# Substitutions in a nanobody against IscA

The target was the Fe-S cluster assembly iron-binding protein IscA from Pseudonocardiaceae: MLALTETAAEAISNILETNEMPEGSGLRIAATPNMAEEGLELSVAPNPAADDTVLEGGGAVIFLEPMAASALDDKVLDVERIPENESDGSGDEYRFAITPQSELQG

The starting binder was this nanobody: QLQLVESGGGLVQAGGSLRLSCTASGSTNPMGWFRQGPGKEREFVAVISSSDGITYYVDSVKGRFTISRDNAKNTLYLQMNSLKSEDTAVYYCAATRGYYSYRRYWGKGTRVTVSS

In silico complex, binder last:
């Protein structure tokens, strides 16, 4: 099962609160056909797709597409917030990092 | 710098149709539409997942609006049928950028006015 750092849970909660999406929305993580090179796509969806796995914790709601759920089963999701000073209406950037759960013991 | 350019807005009679387009200038694809009516907060309209093509709509537009995209042209569409006066708004294209990251980008908007 994917684990979240406290920082990641807070970041996801903030994204959901500020994204102008309806109640029940979550951060959707989906595998791309070329996941090894392009990785995982992150978006906000108003509800999970039919086969998505739903994770909730620390105020965060995540929808995992089936291939992403499998790929992330033994991983930790962490996040870094990158403040943006642009006045064009852009929000902050969030960069997500994925590490094996075994590496958290170091 | 990602730029999103909407087009296709205009004045239309109730019951009519319009097709909105949004072209992205960068490596990321446009993914959704939002709208802001006079004196109202901006609200979600529709989104399409770029990875698997699954579409989502706010209940008030289901059956009337269709979101789609052309990946080769980096262009997002919104087909709006059976328009109502309540659909009058500035329609904004939205996109996110990159993999393993999240940041929302907005276009400048295109105005749709539905007259009775």

Residues are numbered sequentially along each chain, not by an antibody scheme. None of these nanobodies was made or assayed, so all structures and binding effects are predictions.

The site spanned several target strands with adjoining loops and helical residues. Binder Y100 formed backbone hydrogen bonds with target L40 and F96, and binder Y102 did the same with target Y94. Binder S50 and S51 hydrogen-bonded to target E41, while binder R42, D52 and R103 made salt bridges with target E20, R28 and E84, respectively.

1. R104M was computed to be strongly unfavorable against the starting design. The binder's arginine had hydrogen-bonded to target N19, in a helix. The methionine side chain cannot donate that bond, which may be why the candidate had no reliable binding pose.

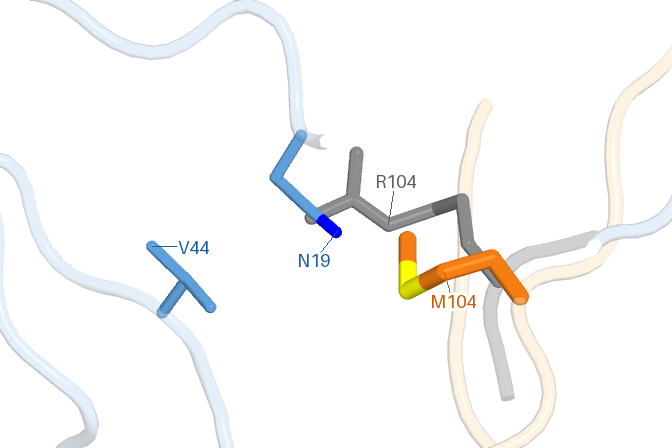
R104M overlaid on the earlier pose near target N19 and V44, with the old side chain gray, the new one orange and target residues blue. Only one of the repeated predictions is pictured each time, with dashes for its possible hydrogen bonds; the text counts only contacts that most of the models share.

2. Combining I54N, S101Y and Y102F was also computed to be very unfavorable. Binder I54 had only grazed the target, S101 had rested against target R95, and Y102 had packed against target I15, N19, S43 and V44 while hydrogen-bonding to N19. No dependable pose emerged, and the substitutions' effects could not be separated.

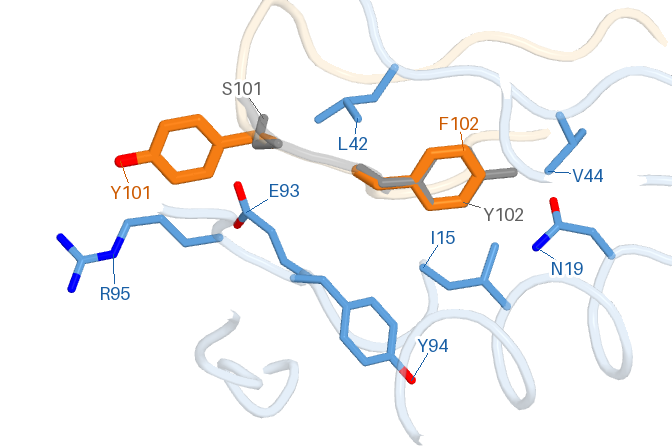
Y102F and S101Y with target I15, N19, V44, Y94 and R95.

3. Y56K, Y102M and R103K together were computed to be far less favorable than the start. Binder Y56 had lain against target A45, P46 and N47, and binder R103 had paired with target E84. Trading the rings at 56 and 102 for flexible chains may have cost packing, but the new pose was too uncertain to tell.

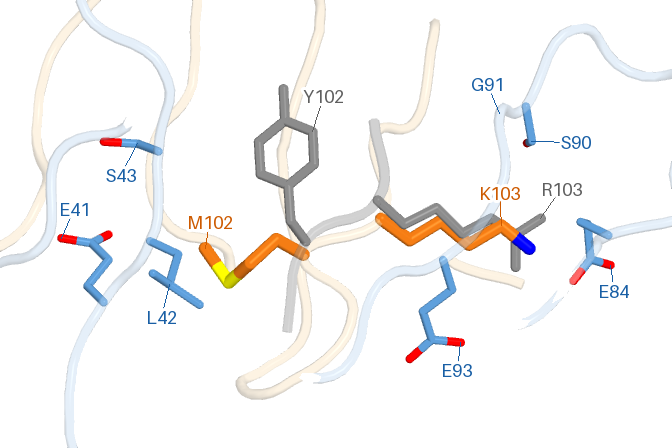
Y102M and R103K overlaid on the earlier pose near target L42, S43, E84 and E93.

4. D52E alone was computed to be strongly unfavorable. Glutamate kept the charge that had paired binder D52 with target R28, yet the complex could not be modelled with confidence. The salt bridge probably depended on aspartate's shorter reach.

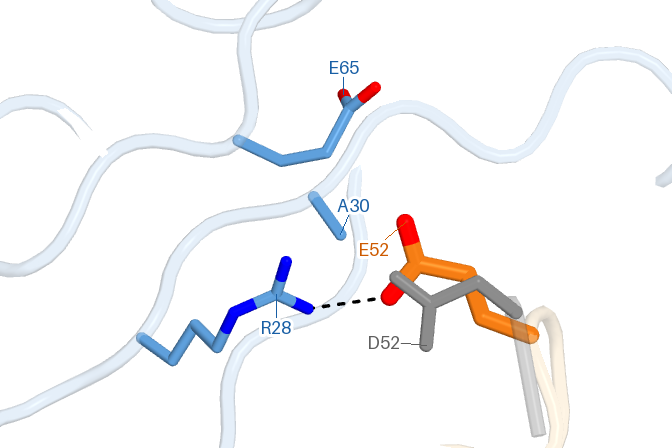
D52E with target R28, A30 and E65.

5. A candidate carrying D52E, I54N and Y102F was computed to be highly unfavorable, leaving the start as the running best. It altered the binder's partners for target R28 and N19 and yielded no trustworthy pose. Since D52E had been damaging alone, this said little about the other substitutions.

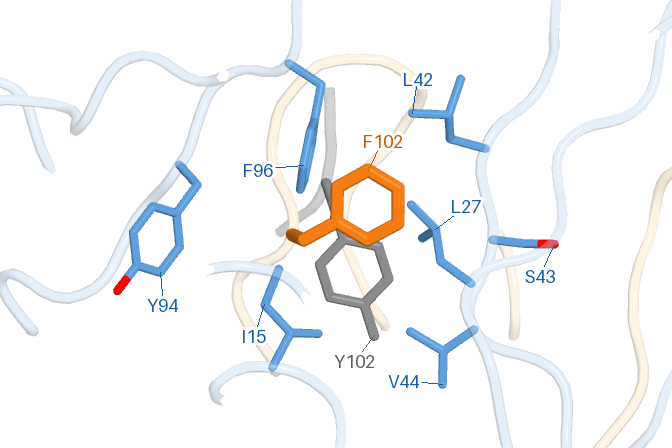
Y102F among target I15, L27, L42, V44 and Y94.

6. S51A, Y102F and R104M were jointly computed to be favorable, and all entered the running best. Binder A51 lost serine's side-chain hydrogen bond to target E41, kept the backbone one, and packed against target T32 and E41. Binder F102 gave up the bond to target N19 and gained contact with target L27 and L42, a hydrophobic patch suited to a ring without a hydroxyl. Binder M104 only brushed target N19 and S90, and the salt bridge from binder R42 to target E20 disappeared. No substitution could be credited alone, but the contrast with the first candidate suggested that the effect of R104M depended on its companions.

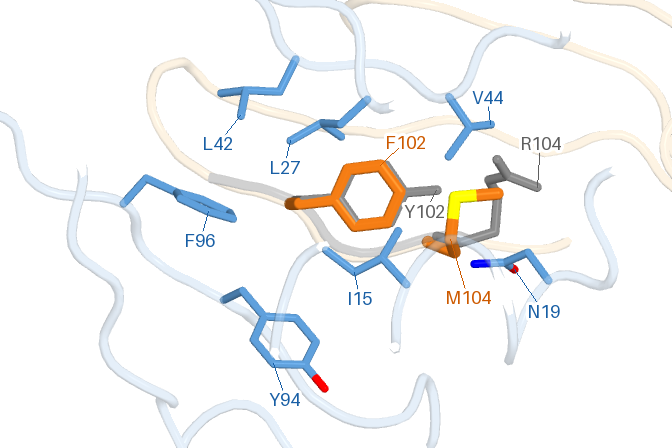
Y102F and R104M with target I15, N19, L27, L42 and V44.

7. Against this new running best, S50E, D52R and Y99I were computed to be strongly unfavorable. Binder S50 had hydrogen-bonded to target E41, and binder Y99 had covered target T32 and E38 through L40. No reliable pose was found, but like charges, with E50 near target E41 and R52 near target R28, were a plausible cause.

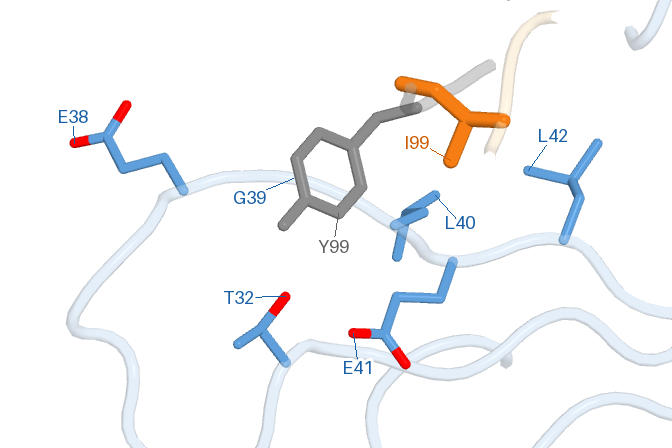
Y99I with target T32, E38, G39, L40 and E41.

8. The set S49R, Y99R and R103Y was computed to be very unfavorable too. In the running best, binder S49 hydrogen-bonded to target E41 and binder R103 paired with target D88. Disturbing these polar contacts or removing the Y99 ring could have been responsible, though the candidate's placement remained uncertain.

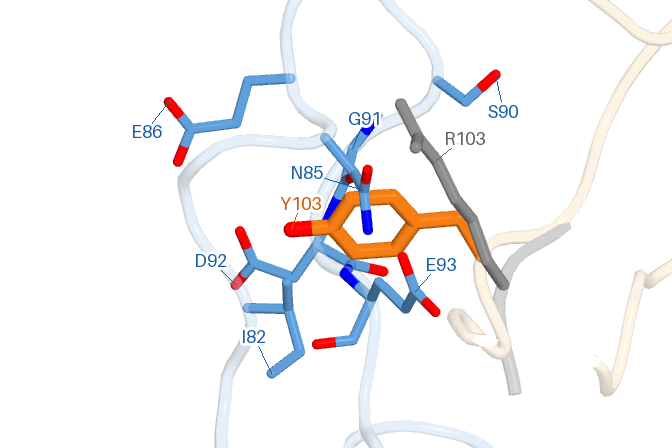
R103Y overlaid on the earlier pose near target S90, G91, D92 and E93.

9. With D52E, R103H and Y105L, the computed effect was again heavily unfavorable, and no clear pose resulted. Binder Y105 had scarcely reached target S90. Likelier causes were the previously harmful D52E and the shorter, mostly neutral histidine, a poor replacement for arginine opposite target D88.

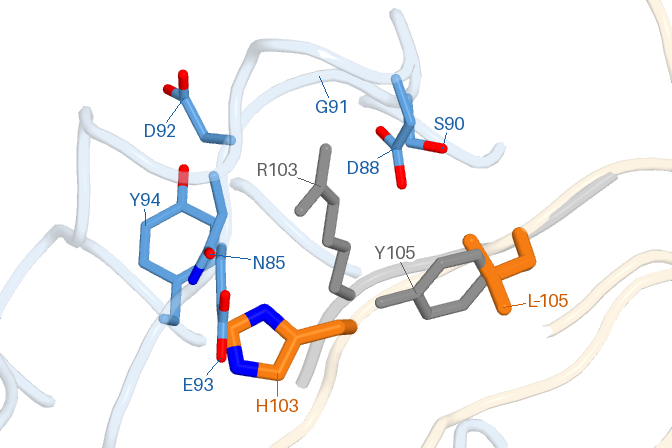
R103H and Y105L overlaid on the earlier pose near target D88, S90 and E93.

10. Y56L, Y100Q and F102M were computed to be much less favorable than the running best. Each removed an aromatic ring from the binder: Y56 had hydrogen-bonded to target R28, Y100 had packed against target G39, L40 and I98, and F102 had occupied the hydrophobic patch. Lost packing was a reasonable explanation, with no credible pose to confirm it.

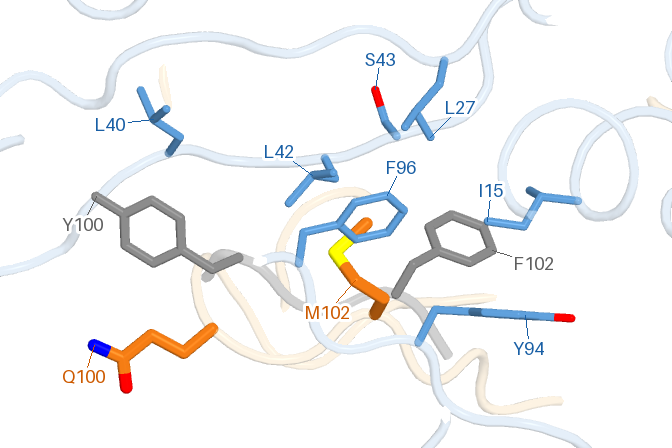
F102M and Y100Q overlaid on the earlier pose near target I15, L27, L40, L42 and F96.

11. P30S was computed to be favorable and was carried into the running best. The binder's proline had pressed against target E41 and S43, which serine only skimmed. Elsewhere, binder F44, Y99 and M104 gained packing against target P22, E41 and N19, respectively, while some contacts with target E41 and R28 were lost. A small, more flexible residue may have let the neighboring loops settle.

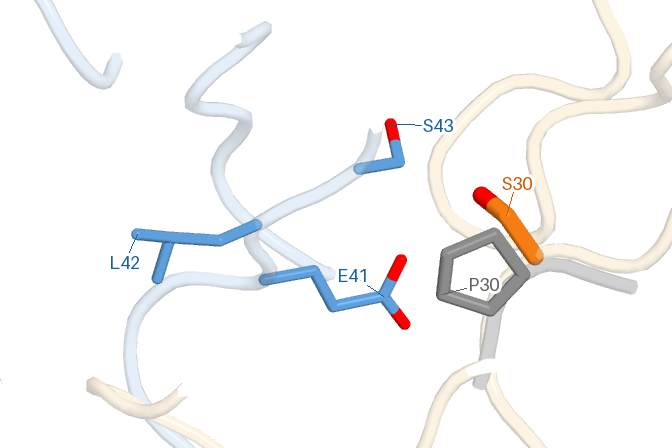
P30S beside target E41, L42 and S43.

12. Introducing A51S, I54N and F102Y was computed to be strongly unfavorable. Binder S51 kept the backbone bond to target E41, and Y102 retained the hydrophobic contacts while regaining the bond to target N19. Binder N54 only grazed target A49, where isoleucine had packed, and binder Y99 lost target G39. These modest shifts did not explain so large a drop.

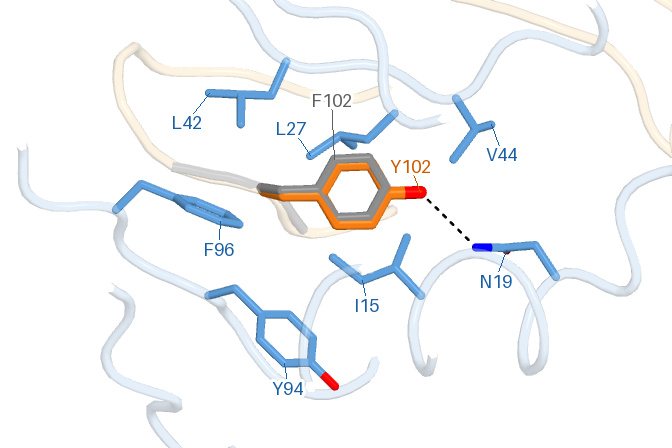
F102Y with target I15, N19, L27, L42 and Y94.

13. S30D, Y99W and R103N together were computed to be highly unfavorable, with no dependable pose. Aspartate might have repelled target E41, and tryptophan might have crowded the surface around target L40. Asparagine also lacked the charge for the salt bridge that binder R103 made with target E84 in the running best.

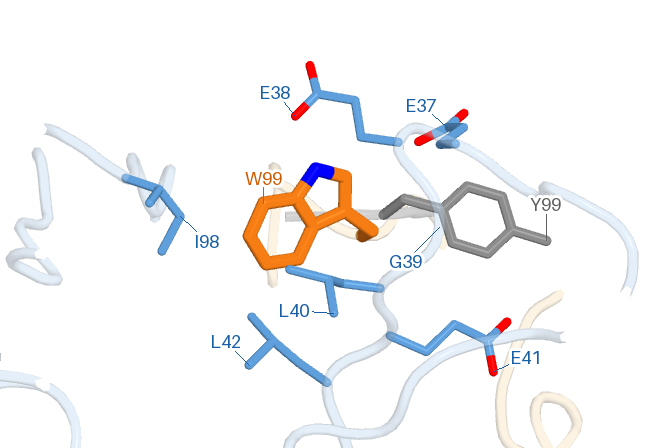
Y99W with target E38, G39, L40, E41 and I98.

14. The single substitution D52N was computed to be strongly unfavorable. The salt bridge to target R28 vanished, asparagine found no stable contact in its place, and binder F44 lost target P22. Because asparagine is nearly the size of aspartate, the missing charge was the likely cause.

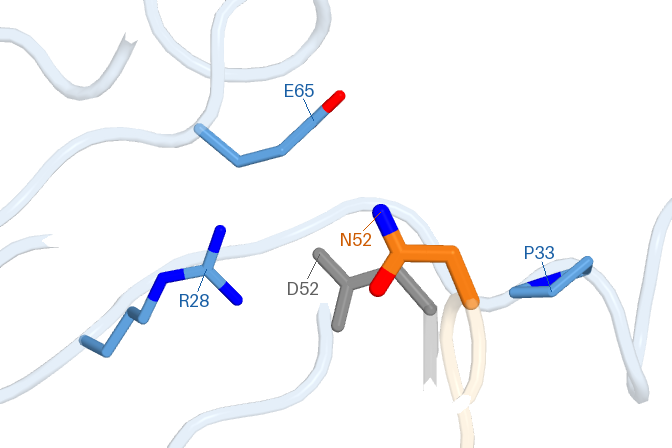
D52N with target R28, P33 and E65.

15. S49Y was computed to be unfavorable. Binder S49 had only lightly touched target R28, whereas tyrosine packed against target R28 and S43 and hydrogen-bonded to the backbone of target V44. Binder Y56 gained contacts with target P48 and A49, while binder Y99 lost target G39. The added contacts brought no benefit, perhaps because the bulky ring disturbed the fit.

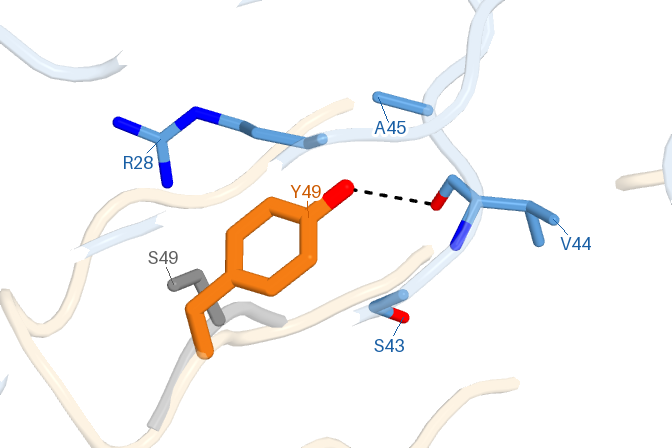
S49Y with target R28, S43, V44 and A45.

16. For D52F, the computed effect was unfavorable, and the running best stood. Phenylalanine gave up the salt bridge to target R28 and merely brushed target A31. Losing that pairing probably hurt, but the contacts did not explain why the penalty was milder than with glutamate or asparagine.

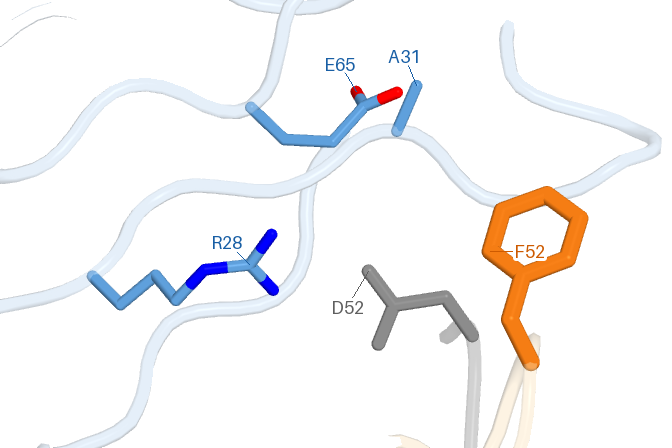
D52F with target R28, A31 and E65.

The best design overall was candidate 11, carrying P30S, S51A, Y102F and R104M. It was computed to be far more favorable than the start, with a confidently predicted interface.

Its sequence was: QLQLVESGGGLVQAGGSLRLSCTASGSTNSMGWFRQGPGKEREFVAVISSADGITYYVDSVKGRFTISRDNAKNTLYLQMNSLKSEDTAVYYCAATRGYYSFRMYWGKGTRVTVSS

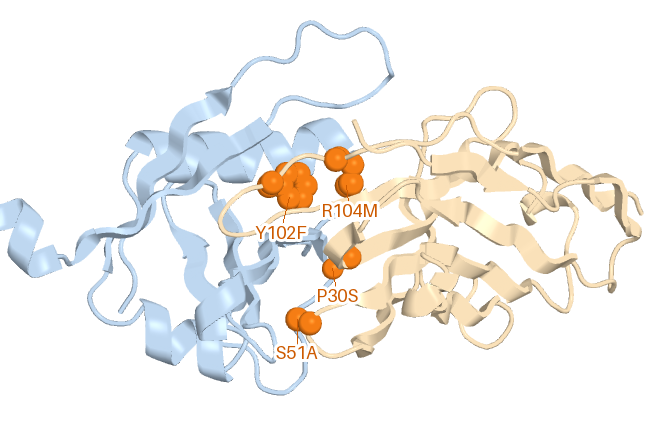
The final complex, with the target pale blue, the binder pale orange and side chains that differ from the start as orange spheres.

The predictions favored a binder whose Y100 and F102 bonded backbone to backbone with the target's strands, with the F102 ring against target I15, L27, L42 and V44. Phenylalanine there was favored as part of a set with A51 and M104, and serine was preferred to proline at binder position 30. The clearest requirement was aspartate at binder position 52, opposite target R28, where a longer acid, an amide and an aromatic ring all fared worse.

The favored binder also kept S50 beside target E41, tyrosines at 56, 99 and 100, and R103 facing the acidic loop around target E84, although these positions were only changed in combinations. The predictions argued against tyrosine at binder position 49 and against M104 alongside S51 and Y102. More tentatively, they disfavored stripping aromatic rings from the interface or placing acidic side chains near target E41.